# Minibinder design against a bacterial DinB-like domain-containing protein

The target was a bacterial DinB-like domain-containing protein, or possibly one domain of it.

Target sequence: MPIPTPSEIVSSRLNRLDAQLLQAIDGLTEEEASKWPTDTAPSCKWHLWHMGRWADYVQALISPIVDEESQELWEFAGVADEWGFDGIDLGMWGAGSGLGNETGKYLPLPSLENVRGYAAEAFDLLEKRVARLDSVSFNAPFTDWHDNETNVGDAMVGYIAHANRHLGMLEAISGIFGKDGSVTV

Starting binder: NRAIDRAIARQRARYERVVRRQERYFYQAYPQPDPGSPSYRRFVDLMLALYRYFARRIERLERRR

Backbone model:
């Protein structure tokens, strides 16, 4: 087997992350996914929405690097309008970061099936964009979402690290609700 | 032509909603933005891209009048 490039390694980790996120959600009922375990700990459905928004934002941000339009599904597929998110503050880049628990608890998130569908589509887009990075574009200068000067590859690792924190929270909430958490790791 | 006029009005209304949302998201993240920052430049670029996107859609509808 050839030695994988850094881009191939990052792409593989992204694919695994996305599969684990969706698998963790697929074990939950609508009621389980919507329930906040405490007033200060967001639901699994919130975490899934949050990761979907981040994937959508990040895929749009890197799309021009691989000669694609910078277009979020949230706006250009009409998701925000369809779900009734007009006039709602959604924190940093509309992804829920820094969003207060009160606002987060009452977001008009639709069914788990609809949130999953959106997140899966956003995950797929980001995977497709990352898969097109070559050694030049992977190492290209990039200003990340914290205004740090870095490169594309480093920014994708940062995204994966953030997403894995939320996966861990999803698995913990599942365990609290009496499901099998991710004990297979 | 009335159907086309209604379609144009719907696109203008959609553009206004999209712009309002993206403005809220940006100023929520940066209440006192630095106009020289990369984030501000990215926001301005986004607003221009949104304008061009909806302008093209409305132009196509106007050609059908």
């Amino acid at each position: 087997m050839p030695i994988p490039t850094p881009s191939e390694i990052v792409s593989s980790r992204l694919n695994r992350l996305d599969a684990q996120l969706l698998q963790a959600i697929d074990g939950l009922t609508e009621e389980e996914a919507s329930k906040w375990p405490t007033d200060t700990a967001p639901s699994c459905k919130w975490h899934l929405w949050h990761m979907g928004r981040w994937a959508d934002y990040v895929q749009a941000l890197i799309s021009p690097i691989v000669d694609e339009e910078s277009q979020e599904l949230w706006e250009f597929a009409g998701v925000a309008d369809e779900w009734g998110f007009d006039g709602i503050d959604l924190g940093m880049w509309g992804a829920g970061s820094g969003l207060g628990n009160e606002t987060g608890k009452y977001l008009p998130l639709p069914s788990l099936e609809n949130v999953r569908g959106y997140a899966a589509e956003a995950f797929d887009l980001l995977e497709k964009r990352v898969a097109r990075l070559d050694s030049v574009s992977f190492n290209a200068p990039f200003t990340d979402w914290h205004d740090n000067e870095t490169n594309v590859g480093d920014a994708m690792v940062g995204y994966i690290a953030h997403a894995n924190r939320h996966l861990g929270m999803l698995e913990a909430i599942s365990g609290i609700f009496g499901k099998d958490g991710s004990v297979t790791v | 032509n009335r159907a086309i006029d209604r379609a144009i009005a719907r696109q203008r209304a959609r553009y206004e909603r999209v712009v309002r949302r993206q403005e809220r998201y940006f100023y929520q993240a940066y209440p006192q933005p630095d106009p020289g920052s990369p984030s501000y430049r990215r926001f301005v670029d986004l607003m221009l891209a949104l304008y061009r996107y909806f302008a093209r859609r409305i132009e196509r509808l106007e050609r059908r009048r």

Every structure and outcome here reflects a computed view of the interface, not a laboratory measurement.

1. Arg42 to Lys, in the binder's second helix, was expected to weaken the complex greatly. In the starting design, Arg42 lay against target Leu61 and hydrogen bonded to the backbone of target Thr143. The lysine variant could not be placed reliably on the target, so its contacts were unknown. Since lysine keeps the positive charge, arginine's longer reach or its flat, hydrogen-bonding guanidinium group probably mattered here. The starting design remained the current lead.

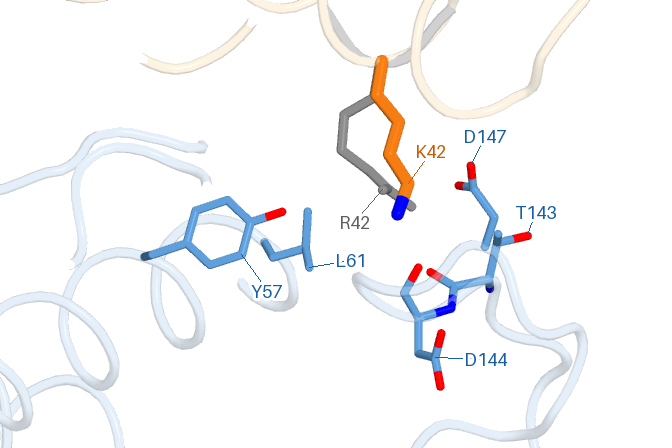
Arg42 to Lys, laid onto the earlier design's pose, with the old side chain in gray, the new one in orange, and target residues including Leu61 and Thr143 in blue. Each close-up shows one of several predicted models, with close polar atoms joined by dashes; the text counts only contacts that most of the models share.

2. With Gln28 to Tyr, in the first helix, the binder's predicted affinity rose sharply. Glutamine had rested against target Asp89. Tyrosine instead lay across Gly91, Met92 and Gly98 of the same target loop and hydrogen bonded to the Gly98 backbone. Nearby, binder Tyr25 gained packing against target Trp74, and binder Ala29 against target Trp93. Glycines leave a loop's backbone exposed, which plausibly suited a flat ring with a polar tip. The mutation was carried forward in the new lead.

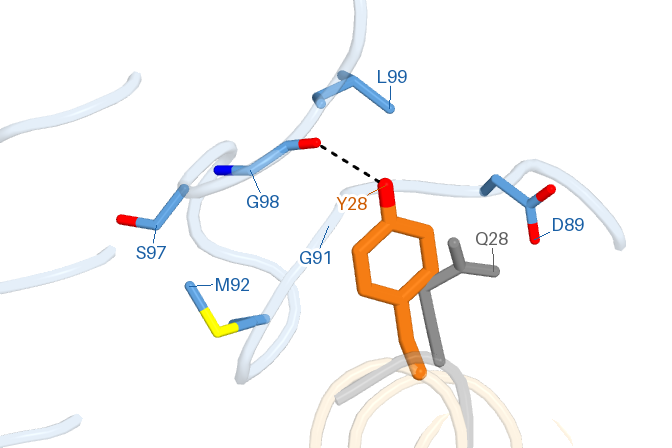
Gln28 to Tyr, shown with target Asp89, Gly91, Met92 and Gly98.

3. In the predictions, Tyr28 to Arg appeared to be roughly neutral for binding. Arginine reproduced tyrosine's contacts with target Gly91 and Met92 and its hydrogen bond to the Gly98 backbone, and added a salt bridge to target Asp89. Binder Arg42 also picked up a hydrogen bond to the backbone of target Asp144. This suggested that reaching along the loop to Gly98 mattered more than aromatic character. The current lead kept Tyr28.

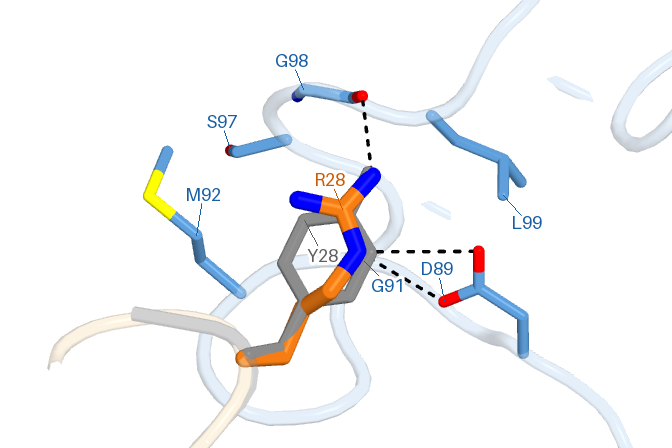
Tyr28 to Arg, shown with target Asp89, Gly91, Met92 and Gly98.

4. Introducing Arg42 to Leu into the second helix was predicted to make binding weaker. Leucine only grazed target Thr143, giving up arginine's hydrogen bond to that residue's backbone and its packing against target Leu61. Binder Tyr30 also lost a hydrogen bond to target Asp147. Taken with step 1, this implied that neither charge alone nor hydrophobic bulk alone could stand in for arginine. Arg42 stayed.

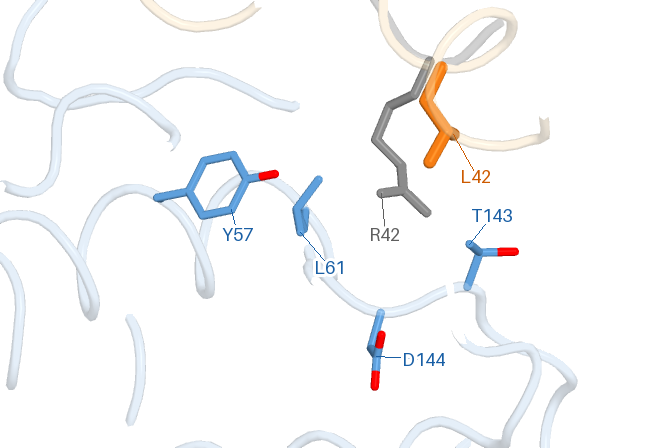
Arg42 to Leu, shown with target Tyr57, Leu61, Thr143 and Asp144.

5. Arg24 to Glu, in the first helix, was expected to weaken the complex severely. Arginine had lain against target Gly87 and Asp89 and formed a salt bridge with the latter, whereas glutamate merely brushed target Ile88. Reversing the charge removed that pairing and set an acid beside an acidic loop, where it was probably repelled. The mutation was dropped.

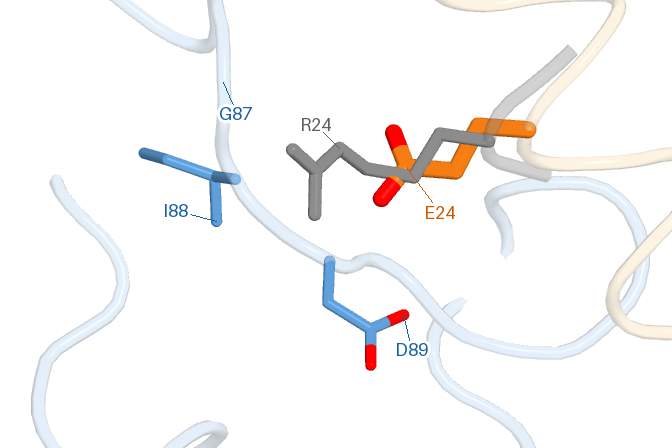
Arg24 to Glu, shown with target Gly87, Ile88 and Asp89.

6. With Arg24 to Tyr, the computed affinity fell steeply. No dependable binding arrangement emerged, so the ring's contacts could not be described. Tyrosine is uncharged and cannot replace the salt bridge to target Asp89. That a neutral residue also fared so poorly suggested that losing arginine's own interactions was costly, quite apart from any repulsion in step 5. The current lead kept Arg24.

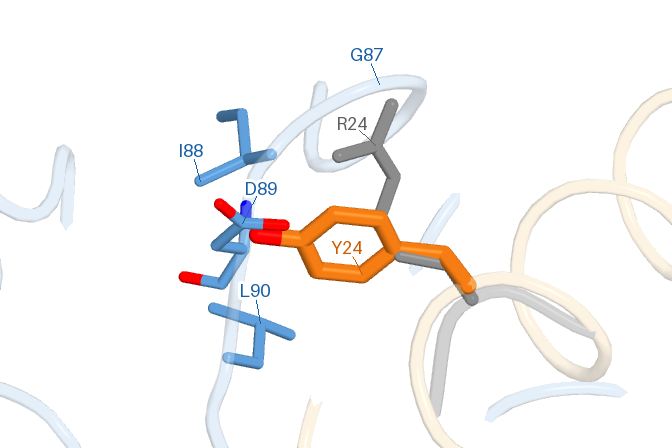
Arg24 to Tyr, laid onto the earlier design's pose, with target Gly87, Ile88, Asp89 and Leu90.

7. As modelled, Ala29 to Phe, at the end of the first helix, appeared to compromise binding. Alanine had sat against both Met92 and Trp93 of the target, but phenylalanine touched only Met92. Its neighbors in the binder suffered too: Tyr28 lost its packing against target Met92, and Tyr30 its hydrogen bond to target Asp147. The ring was probably too large for a spot that a methyl group fitted closely. Ala29 was retained.

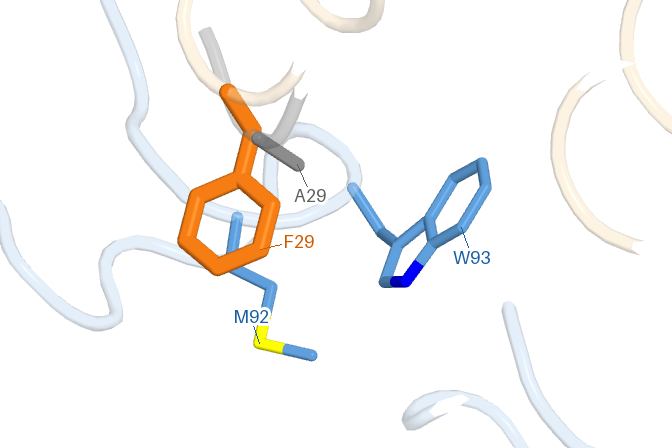
Ala29 to Phe, shown with target Met92 and Trp93.

8. Adding Arg17 to Leu in the first helix was predicted to make binding much weaker. Arginine had formed a salt bridge with target Asp81 and leaned on target Asp86, while leucine scarcely reached Asp86. Binder Arg14 took over the pairing with Asp81 but lost its hydrogen bond to the backbone of target Phe76, and binder Arg20 lost its salt bridge to Asp86. A shorter, nonpolar side chain seemed ill suited to a site between two carboxylates. The current lead was unchanged.

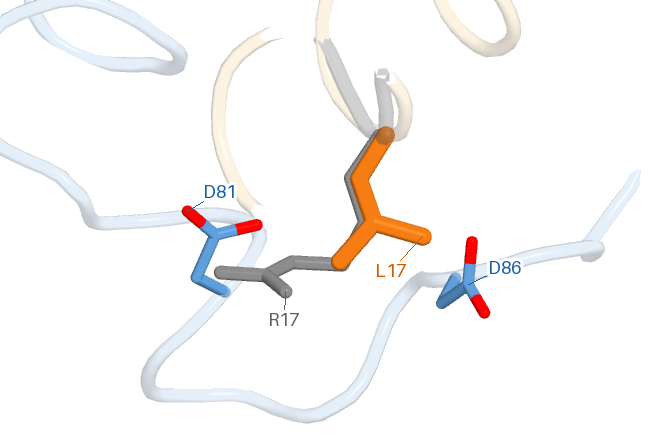
Arg17 to Leu, shown with target Asp81 and Asp86.

9. Val18 to His, in the first helix, was expected to weaken the complex greatly. Valine had simply rested against target Glu75. Histidine kept that contact and added hydrogen bonds to target Glu75 and Asp81. Meanwhile, binder Arg14 lost its hydrogen bonds to the backbone of target Glu75 and Phe76, and the salt bridge to target Asp86 passed from binder Arg20 to Arg17. The larger ring may have crowded this part of the interface, at a cost its new hydrogen bonds did not repay. It was not kept.

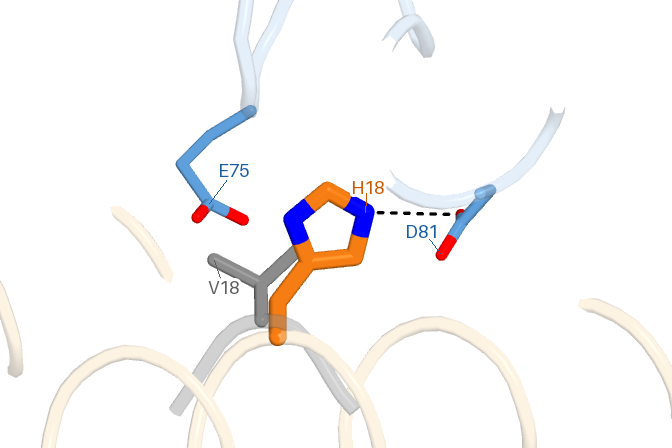
Val18 to His, shown with target Glu75 and Asp81.

10. With Gln22 to Arg, in the first helix, the predicted affinity moved downward. Glutamine had touched target Glu75 and hydrogen bonded to it. Arginine formed salt bridges with target Glu72 and Glu75, but also came close to the positive charge of target Arg53. Among other changes, binder Tyr25 lost its packing against target Trp74, and binder Arg17 against target Asp86. Repulsion and extra bulk may have outweighed the new salt bridges. Gln22 stayed.

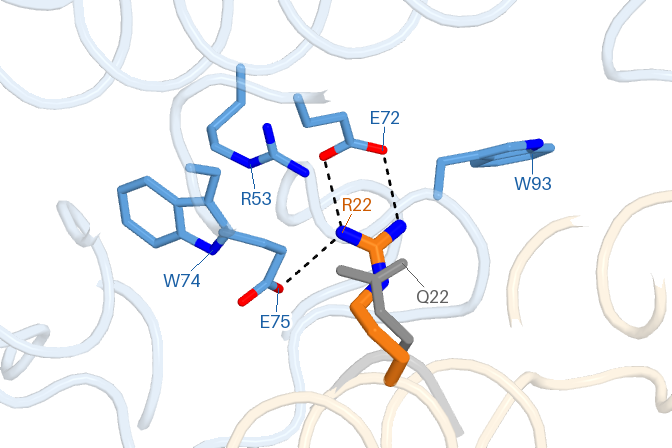
Gln22 to Arg, shown with target Arg53, Glu72, Trp74 and Glu75.

11. In the predictions, Arg17 to Lys appeared to impair binding. Lysine stayed against target Asp86 and formed a salt bridge there, but did not keep arginine's bridge to target Asp81. Binder Arg20 lost its own pairing with Asp86, and binder Tyr30 its packing against target Trp93. The penalty was smaller than leucine's in step 8, suggesting that positive charge supplied part of what this position needed and arginine's reach to Asp81 the rest. Arg17 was retained.

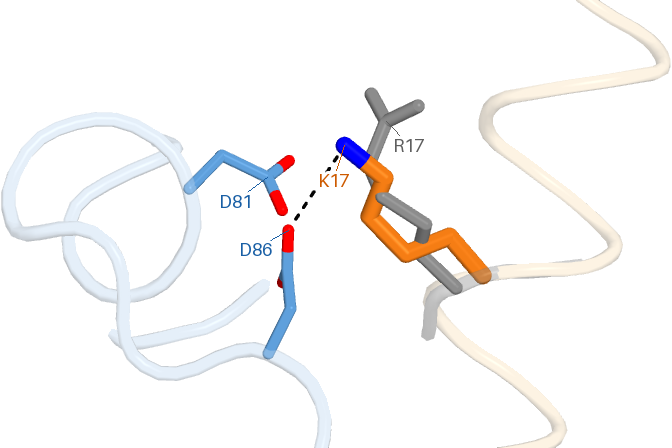
Arg17 to Lys, shown with target Asp81 and Asp86.

12. Introducing Arg20 to His into the first helix was predicted to leave binding about the same. Arginine had formed a salt bridge with target Asp86, and histidine made no consistent contact with the target. The bridge therefore seemed dispensable, which made its loss an unlikely sole cause of the earlier setbacks in which it had disappeared. The current lead kept Arg20.

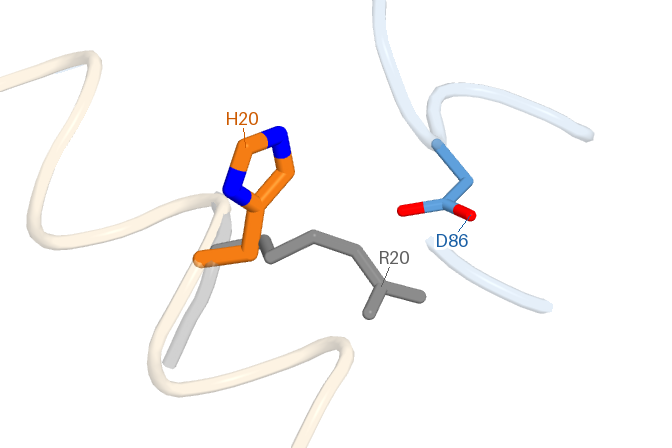
Arg20 to His, shown with target Asp86.

13. Val18 to Ala was expected to strengthen the complex. Alanine only skimmed target Glu75, where valine had packed. Binder Arg14 traded its hydrogen bonds to the backbone of target Glu75 and Phe76 for a salt bridge with target Asp81. Binder Tyr53 gained a hydrogen bond to the Phe76 backbone, while binder Tyr25 lost its packing against target Trp74. A smaller residue may have let the surrounding side chains settle more favorably, which would also fit the poor result with histidine. Arg14 lost the same hydrogen bonds in both variants, so that loss alone could not explain step 9. This design, carrying Ala18 and Tyr28, became the current lead.

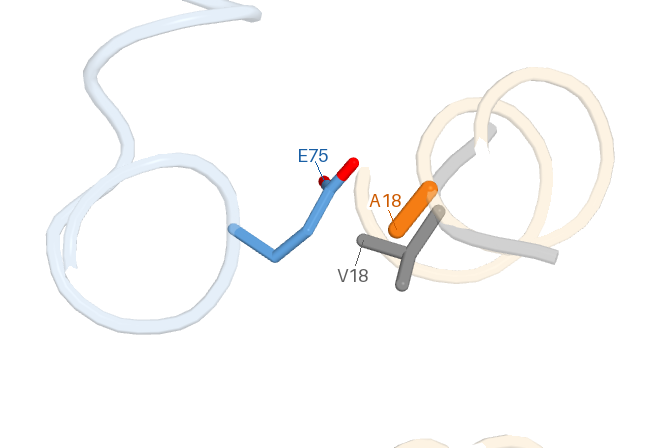
Val18 to Ala, shown with target Glu75.

14. With Ala55 to Gly, in the second helix, the computed affinity hardly moved. Neither residue made lasting contact with the target. Glycine generally makes a helix less stable, but no such cost showed in predicted binding at this position. The mutation was not carried forward.

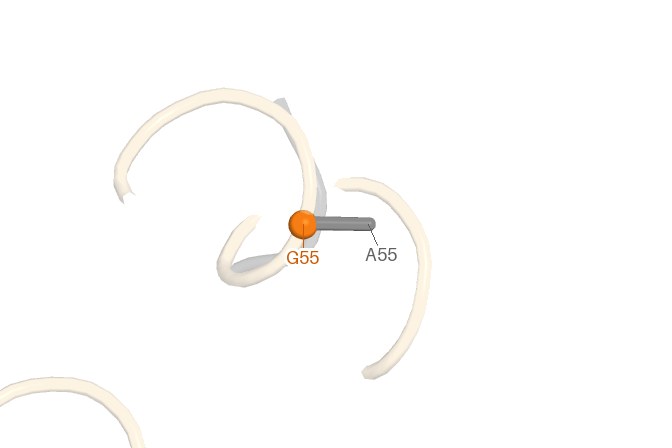
Ala55 to Gly, with no target residue near enough to be drawn.

15. As modelled, Ala13 to Gly, in the first helix, appeared to be about neutral. Although next to binder Arg14 in sequence, this position had no stable contact with the target before or after, so removing the methyl group presumably took nothing from the interface. The current lead kept Ala13.

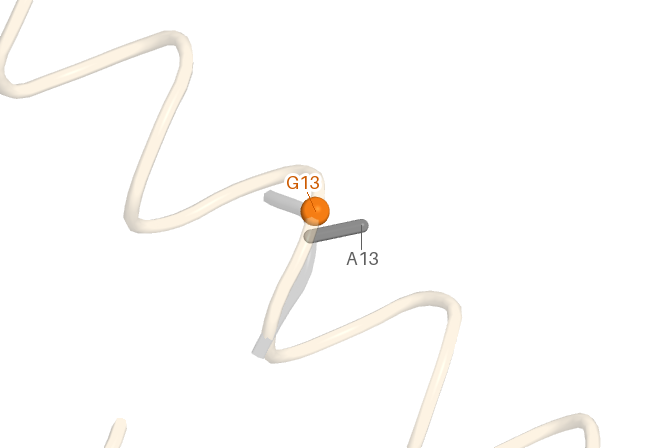
Ala13 to Gly, with no target residue close enough to appear.

16. Adding Leu50 to Gly in the second helix was predicted to make binding weaker. Leucine had packed against target Phe76, which glycine hardly reached. Smaller rearrangements followed, including a shift of binder Ala29 from target Trp93 to Met92. Since glycine had been tolerated at two helical positions without target contacts, the likelier cause was the loss of hydrophobic cover for Phe76, though a more flexible helix may have contributed. Leu50 stayed.

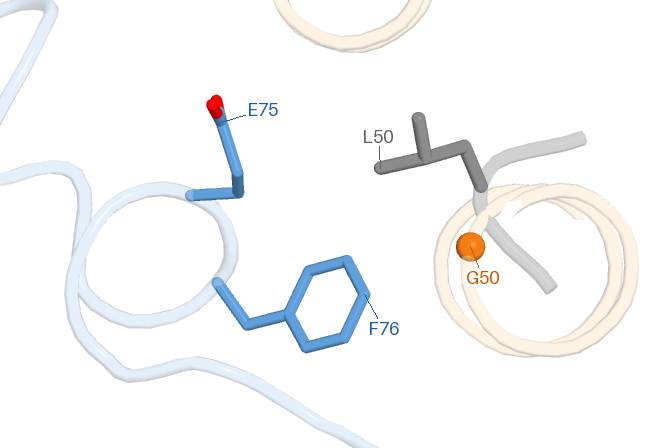
Leu50 to Gly, shown with target Glu75 and Phe76.

The best design overall came from step 13. It combined Gln28 to Tyr with Val18 to Ala, had a confidently modelled interface, and was predicted to bind far better than the starting design.

Final binder: NRAIDRAIARQRARYERAVRRQERYFYYAYPQPDPGSPSYRRFVDLMLALYRYFARRIERLERRR

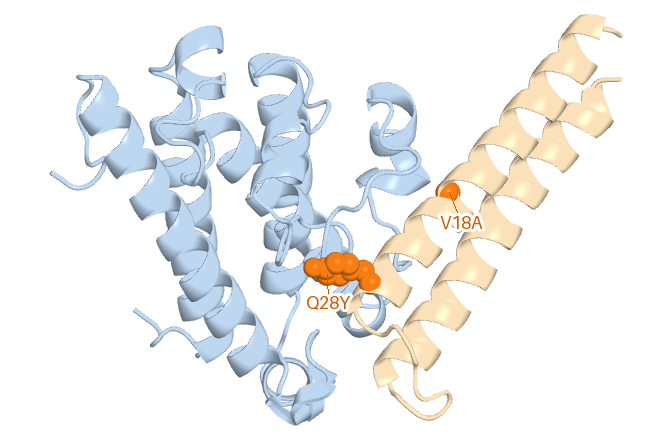
The whole final complex, with the target in pale blue, the binder in pale orange, and the changed side chains, Ala18 and Tyr28, as orange spheres.

Against this target, the predictions favored arginine at binder positions 17 and 24, facing the acidic stretch of target Asp81, Asp86 and Asp89. They also favored arginine at binder position 42, against target Leu61 and the Thr143 backbone. Binder position 28 did best with a large side chain ending in a hydrogen bond donor, either tyrosine or arginine, that could lie over target Gly91 and Met92 and reach Gly98. Alanine was preferred at binder positions 18 and 29, glutamine over arginine at 22, and hydrophobic leucine over glycine at 50, against target Phe76.

Other binder residues contributed to the final interface but were never varied. These included Arg14 and Arg21 at the target's acidic patch, Tyr25, Phe26 and Tyr30 around target Trp93, Ser39 at target Asp147, and Tyr53 at target Phe76. Binder positions 13, 20 and 55 each tolerated the one substitution tried.

The predictions disfavored replacing binder Arg17, Arg24 or Arg42, even with lysine where that was tried. They also weighed against adding bulk at positions 18 or 29, placing positive charge beside target Arg53, and uncovering target Phe76.